Researcher: How can a helical minibinder grip a site made largely of loops, where oily side chains sit among charges and exposed backbone? The target is a Sphingomonadales protein annotated as Integron.

Target sequence: MRGLLLLLPLLAAGCQERSDIDTSRGSTTPAYERVENAAIDEGGLETPVRVGESGPSFPACTARGTTRRLAEGQGLAVRAAPFEGAGQVAELPAGASFFVCTRSIDQRWLGVVFDDAGAASPACGVSRPVADRRAYDGPCRAGWVASASVRLTAG

Starting binder: HPSFEDFLDEFEREFERFVRRTMKNHREEMYDINQQIEKVRKYLKKNPGDKFARKYLRQLLIDRIIMHIEFLITMYFLFQFMRLFRRFRRLRA

The two are predicted to dock like this:
């Protein structure tokens, strides 16, 4: 689906690929060296949010989203993997505006990127193209949110 | 200023790059989902009662099939277009 929707624009765009090629660098600090108190093994499964799926002619994350239909006083849970029951790694406040970078194959989850305040900050580095599809490794936070709780906005 | 034939040459080159990128992306996505499947299977050996992870594994297996079918359909249309485009260019010569 996502590949099919993007084929036509790339065919029409021609060669717009003189993008910078500094995409191999992110601020990846492994929390520890392979941490012994690894919440990873206790927190269960993780699925990285990938960026650049639309190709080098488009921003690494092509859309934005905001919250919708949250219960009163609740935020939007951000999960480590795109499934019900995955560990929660953050919570976005109602009305937050974040980058939407990818979608799970079953369409039920969105891969999002946001800064420490829960916002779509230019500092996240996903407003510009990347050369190749890759896991997000920039300075902002990433995770998975339920599609039903997100209203997509222009990117 | 570039000729129409130069434009067609450039379009054909860009289309071929797009096809190669599509194939590369599919290979990477298949690698990623296969790695995720293995990770979930290992997790379930340690946590056999986790019903959410078991459901996730089932969904990953379905997703893998869907991804491959999507790719085959995409490649069929891309190759048909390329065949027609090359025939068009030959008829102009």
């Amino acid at each position: 689906m996502r590949g099919l929707l993007l084929l036509l624009p790339l065919l029409a765009a021609g060669c717009q690929e003189r993008s910078d090629i500094d995409t191999s660098r992110g601020s990846t600090t492994p929390a520890y060296e392979r941490v012994e108190n690894a919440a990873i093994d206790e927190g269960g499964l993780e699925t990285p949010v990938r960026v650049g799926e639309s190709g080098p002619s488009f921003p690494a994350c092509t859309a934005r989203g905001t919250t919708r239909r949250l219960a009163e006083g609740q935020g939007l849970a951000v999960r480590a993997a795109p499934f019900e029951g995955a560990g929660q790694v953050a919570e976005l406040p109602a009305g937050a505006s974040f980058f939407v970078c990818t979608r799970s194959i079953d369409q039920r989850w969105l891969g999002v990127v946001f800064d420490d305040a829960g916002a779509a900050s230019p500092a996240c580095g996903v407003s510009r193209p990347v050369a190749d599809r890759r896991a997000y490794d920039g300075p902002c936070r990433a995770g998975w949110v339920a599609s039903a709780s997100v209203r997509l906005t222009a990117g | 200023h570039p000729s129409f034939e130069d434009f067609l040459d450039e379009f054909e080159r860009e289309f071929e790059r797009f096809v190669r990128r599509t194939m590369k992306n599919h290979r990477e996505e298949m690698y990623d989902i296969n790695q995720q499947i293995e990770k979930v299977r290992k997790y379930l050996k340690k946590n056999p009662g986790d019903k959410f992870a078991r459901k996730y594994l089932r969904q990953l297996l379905i997703d893998r099939i869907i991804m491959h079918i999507e790719f085959l359909i995409t490649m069929y249309f891309l190759f048909q277009f390329m065949r027609l485009f090359r025939r068009f260019r030959r008829l102009r010569a």

Modeller: It has to cover oily patches while giving polar groups partners to replace water. All structures and binding effects here, however plausible, are computed rather than measured.

Researcher: The first round is p.Met67Leu, in the binder's second helix, where methionine rests against target Ile105. Does it enhance binding?

Modeller: Yes, predicted binding improves, making this the best design so far. The pose shifts, and leucine keeps the Ile105 contact. Being branched and less flexible, it may fit there at a lower cost in lost motion.

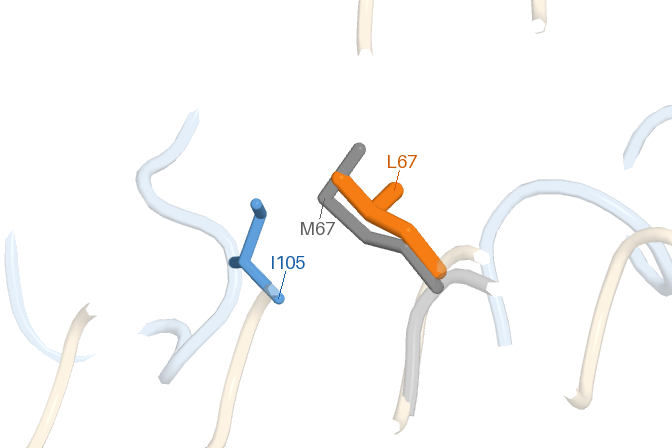
Binder p.Met67Leu beside target Ile105, with the old side chain gray, the new one orange and target residues blue. Each close-up shows one of several predicted models, with close polar atoms joined by dashes; the text follows the consensus of the predictions, so the two can differ.

Researcher: With Leu67 carried forward, does p.Phe15Leu improve affinity? This first-helix phenylalanine lies against target Leu10.

Modeller: No, predicted affinity is steady, so Phe15 stays. Leucine also reaches Leu10, suggesting the ring is dispensable.

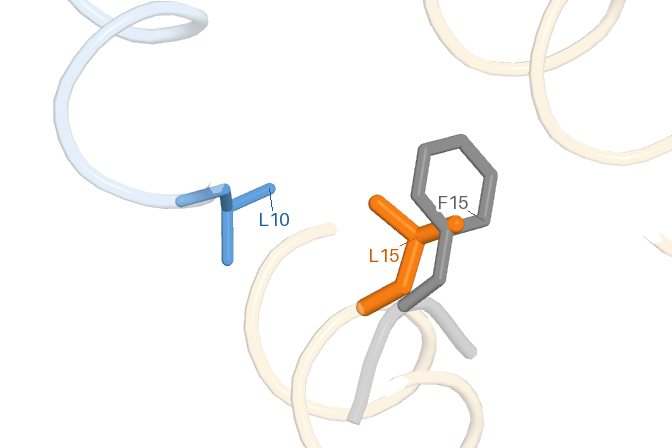
Binder p.Phe15Leu with target Leu10.

Researcher: Would p.Phe15Tyr, adding a hydroxyl to that ring beside target Leu10, make a stronger or weaker candidate?

Modeller: Neither; it is predicted to be equivalent and is not kept. Tyrosine has no lasting target contact, so touching Leu10 probably contributes little.

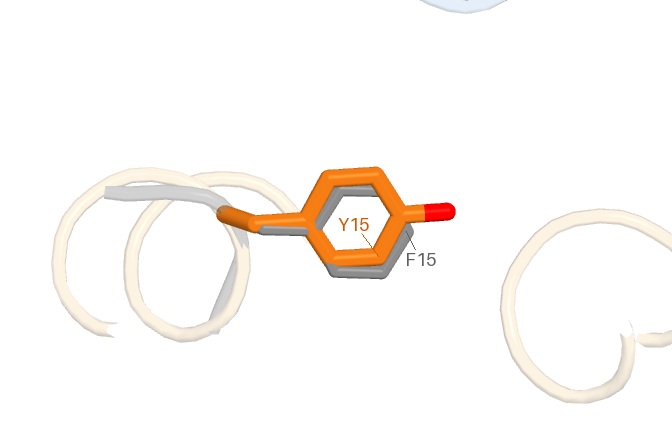
Binder p.Phe15Tyr, with no target residue close enough to draw.

Researcher: First-helix Glu29 forms a salt bridge with target Arg2. Would p.Glu29Met hurt binding?

Modeller: No real effect is predicted, and Glu29 stays. Methionine loses the bridge and only grazes target Arg133. Water may compete well for those charges, making the pair worth little.

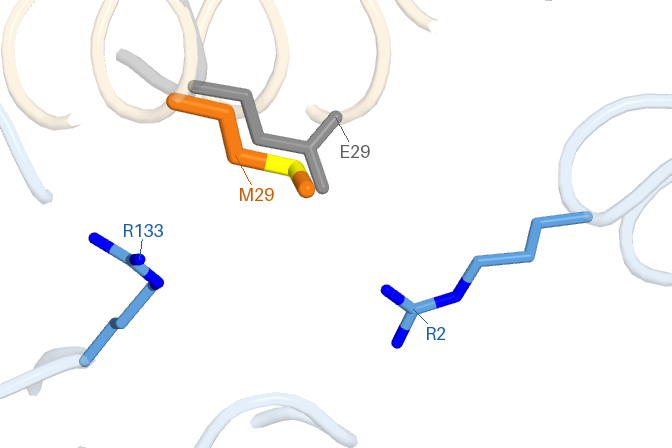
Binder p.Glu29Met with target Arg2 and Arg133.

Researcher: Second-helix Tyr56 hydrogen-bonds to target Thr47 and leans on target Pro82 and Phe83. Does p.Tyr56Met reduce binding?

Modeller: No, binding holds in the prediction, and Tyr56 stays. Methionine lies against target Leu45 and Phe83. As the pose moves, binder Asn25 gains a hydrogen bond to target Glu53's backbone, while binder Gln36, Phe52 and Gln59 lose contacts with target Thr47, Glu84 and Asp106, respectively. Gains and losses may cancel.

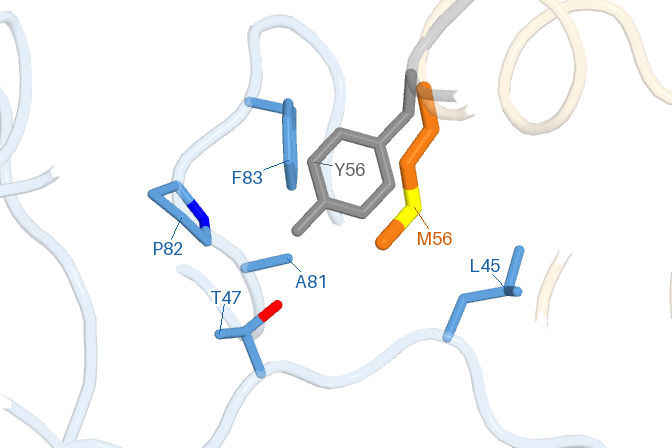
Binder p.Tyr56Met with target Leu45, Thr47, Ala81, Pro82 and Phe83.

Researcher: First-helix Glu14 has no lasting target contact. What does p.Glu14Ile do to binding?

Modeller: Nothing notable is predicted, so it is set aside. Isoleucine finds no partner either, presumably leaving its oily surface unused.

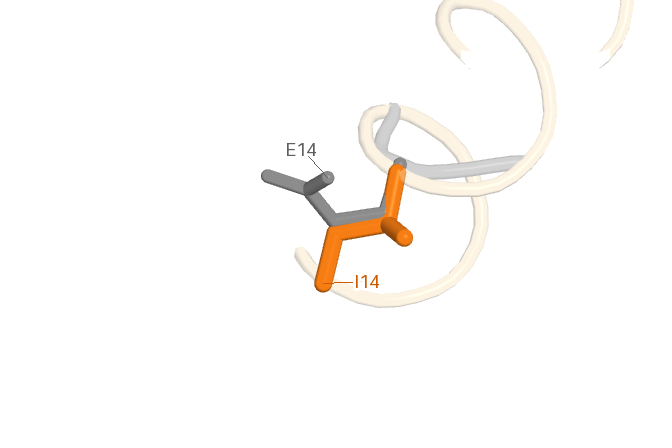
Binder p.Glu14Ile, with no target residue close enough to draw.

Researcher: Next come p.Lys39Arg, p.Ala53Gly and p.Asp63Pro together. First-helix Lys39 brushes target Leu45. In the second helix, Ala53 grazes target Leu45 and Phe83, and Asp63 rests on target Ile105. Do they enhance binding?

Modeller: No, predicted binding falls sharply, and all are dropped. The binder cannot be placed reliably, so its new contacts are unknown. Glycine loosens helices and proline interrupts their backbone hydrogen bonds, so the second helix may suffer, but no single edit can be blamed.

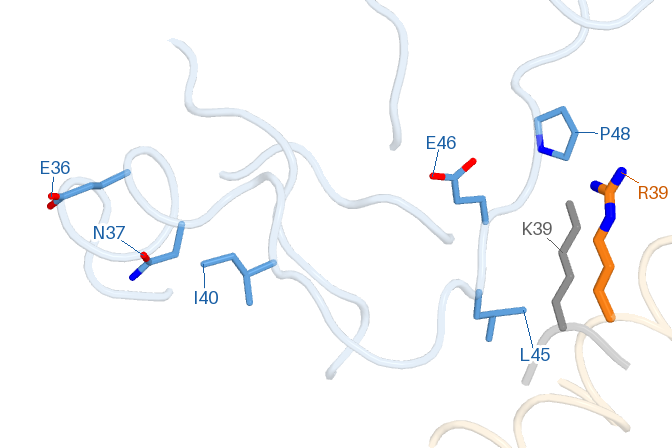
Binder p.Lys39Arg with target Glu36, Asn37, Ile40, Leu45, Glu46 and Pro48.

Researcher: First-helix Arg17 has no regular partner on the target. Does p.Arg17Gln improve affinity?

Modeller: No, computed affinity is steady, and Arg17 stays. Glutamine just skims target Arg18, probably too lightly to matter.

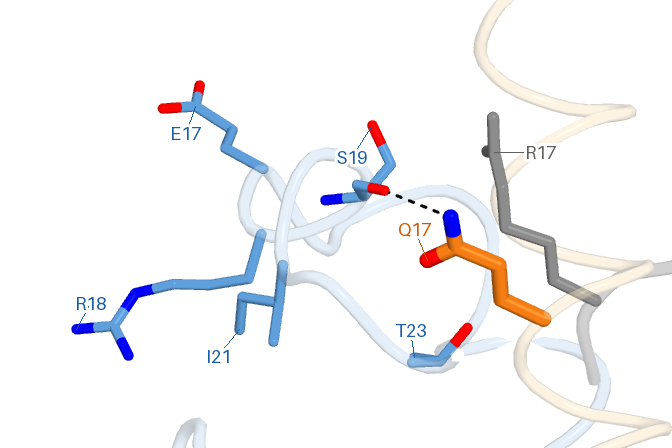
Binder p.Arg17Gln with target Glu17, Arg18, Ser19, Ile21 and Thr23.

Researcher: Would p.Asp63Asn, neutralizing the aspartate that rests on target Ile105, make a stronger or weaker candidate?

Modeller: Weaker, the prediction says, so Asp63 stays. Asparagine still touches Ile105, but binder Leu67 loses its hold there as the pose shifts. That loss may explain the drop, though the contacts do not show why the charge matters.

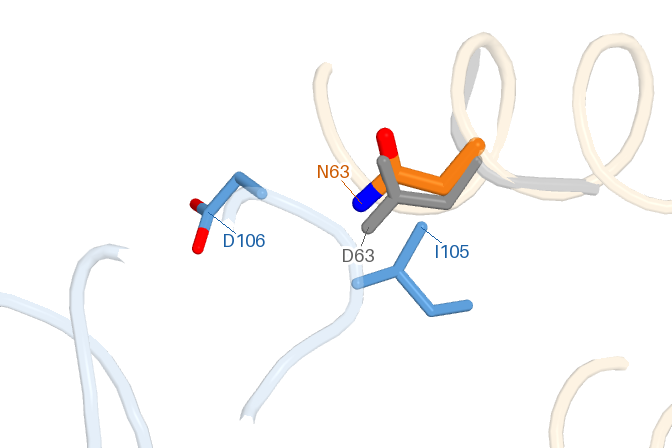
Binder p.Asp63Asn with target Ile105 and Asp106.

Researcher: Second-helix Glu70 lies against target Arg2 and hydrogen-bonds to its backbone. Would p.Glu70Leu hurt binding?

Modeller: No real effect is expected, and Glu70 stays. Leucine gives up both interactions and only brushes target Leu5. This end of the target may be too adaptable to serve as an anchor.

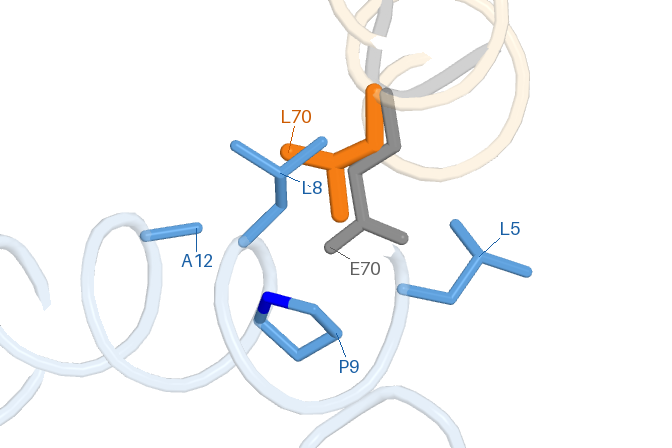
Binder p.Glu70Leu with target Leu5, Leu8, Pro9 and Ala12.

Researcher: Back at binder Phe15, which touches target Leu10, does p.Phe15Val reduce binding?

Modeller: No, modelled binding holds, and Phe15 stays. The shorter valine makes no lasting contact. Along with leucine and tyrosine, it suggests this position bears little load.

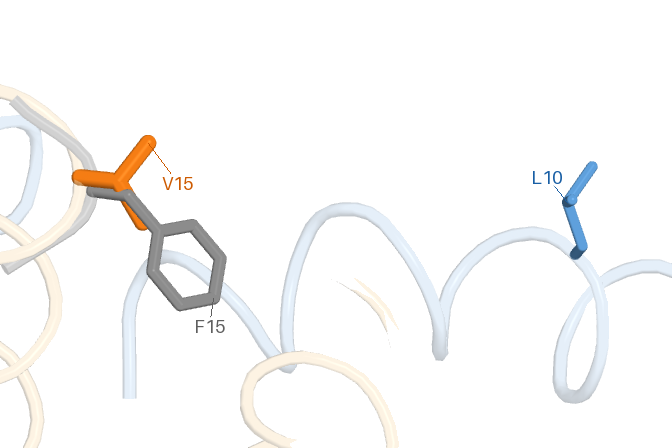
Binder p.Phe15Val with target Leu10.

Researcher: What do p.Arg27Ala, p.Glu28Pro and p.Leu67Glu together do to binding? In the first helix, Arg27 has no steady partner and Glu28 forms a salt bridge with target Arg133. Leu67 sits on target Ile105.

Modeller: They greatly weaken predicted binding and are discarded. Ala27 and Pro28 have no lasting target contacts, while Glu67 pairs with target Arg2. In the shifted pose, binder Gln59 and Leu60 meet target Ile105, binder Ala53 meets target Phe83, and binder Phe52 leaves target Gly85. A proline within a helix, a lost bridge and a charge replacing an oily contact are all plausible causes, but cannot be separated.

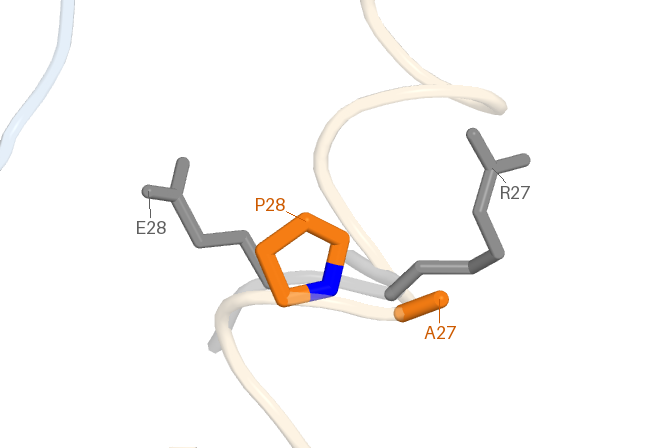
Binder p.Glu28Pro and p.Arg27Ala, with no target residue close enough to draw.

Researcher: First-helix Arg21 has no persistent target contact in the best design so far. Does p.Arg21Phe enhance binding?

Modeller: Yes, predicted binding improves, and Phe21 joins Leu67. The ring settles against target Ser54 and Gly55, and binder Asn25 gains a hydrogen bond to target Glu53's backbone. Such small residues leave the loop's backbone accessible, which probably suits a flat ring.

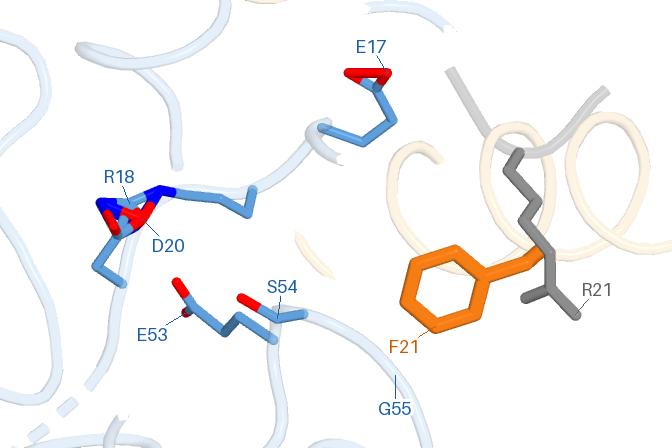
Binder p.Arg21Phe with target Glu17, Arg18, Asp20, Glu53, Ser54 and Gly55.

Researcher: First-helix Gln36 hydrogen-bonds to target Thr47 and the backbone of target Glu46. Does p.Gln36His improve affinity?

Modeller: No, predicted affinity drops steeply, so Gln36 stays. Histidine bonds to and rests on Thr47 but misses Glu46. Binder Asn25 and Lys39 also lose their bonds to the backbone of target Glu53 and Glu46, and binder Asp32 no longer lies against target Arg50. The rigid ring probably cannot reproduce glutamine's geometry, displacing neighboring contacts.

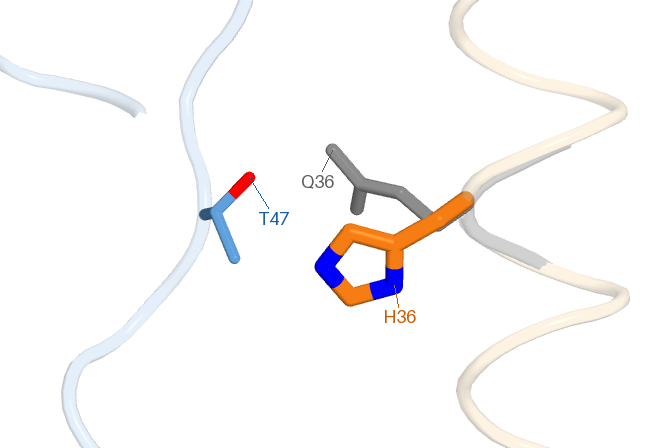
Binder p.Gln36His with target Thr47.

Researcher: Take p.Phe15Gln, p.Asn25Gln and p.Tyr43His, all in the first helix. Phe15 now has no steady contact, Asn25 bonds to target Glu53's backbone, and Tyr43 rests on target Leu45. Is the combination a stronger or weaker candidate?

Modeller: Stronger, by prediction, and all are kept. Gln15 has no steady partner, Gln25 retains the Glu53 bond, and His43 stays on Leu45, while binder Phe21 slips off target Ser54. These contacts do not explain the gain. Glutamine favors helices more than asparagine does, but no edit can be credited alone.

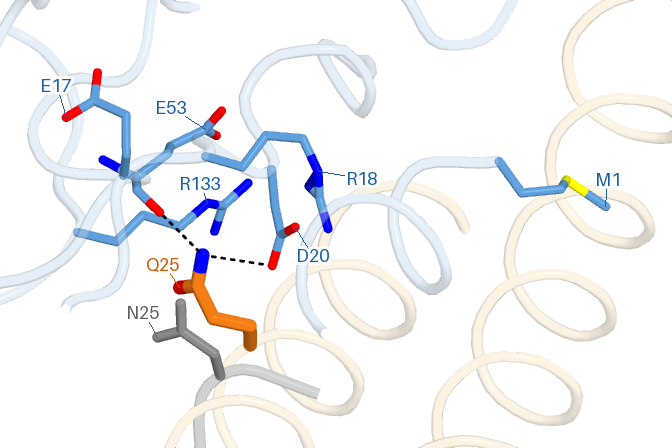
Binder p.Asn25Gln with target Met1, Glu17, Arg18, Asp20, Glu53 and Arg133.

Researcher: Which design is best overall?

Modeller: The one carrying p.Phe15Gln, p.Arg21Phe, p.Asn25Gln, p.Tyr43His and p.Met67Leu. It is predicted to bind far better than the starting design, with a confidently modelled interface.

Final binder: HPSFEDFLDEFEREQERFVRFTMKQHREEMYDINQQIEKVRKHLKKNPGDKFARKYLRQLLIDRIILHIEFLITMYFLFQFMRLFRRFRRLRA

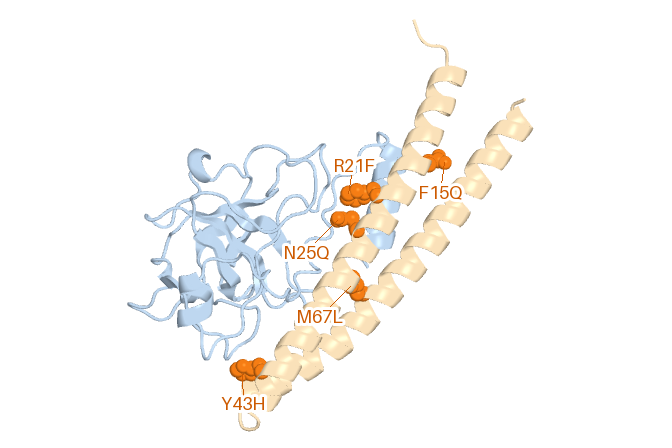
The final complex, with the target pale blue, the binder pale orange and side chains that differ from the start as orange spheres.

Researcher: What does this target want from a binder?

Modeller: Along the first helix, the predictions favor a ring at position 21, against target Gln16 and Gly55, and glutamine at 36, bonding to target Thr47. Binder Gln25 and Lys39 bond to the backbone of target Glu53 and Glu46. Binder Lys24 pairs with target Asp132, and binder Asp32 with target Arg50 and Arg133, while binder Val40 and His43 cover target Leu45. Several of these contacts are untested individually.

Along the second helix, they favor leucine at 67 and aspartate at 63, both joining binder Ile66 on target Ile105, even though Asp63 lies near the like-charged target Asp106. Binder Phe52 and Tyr56 cover the loop around target Phe83, with methionine also tolerated at 56, and binder Ile73 and Phe77 meet target Leu4.

Binder positions 14, 15, 17, 29 and 70 appear tolerant of the single edits tried. The predictions argue against histidine at 36 and asparagine at 63 and, less certainly because those edits come in groups, against proline or glycine within the helices and a charge at 67.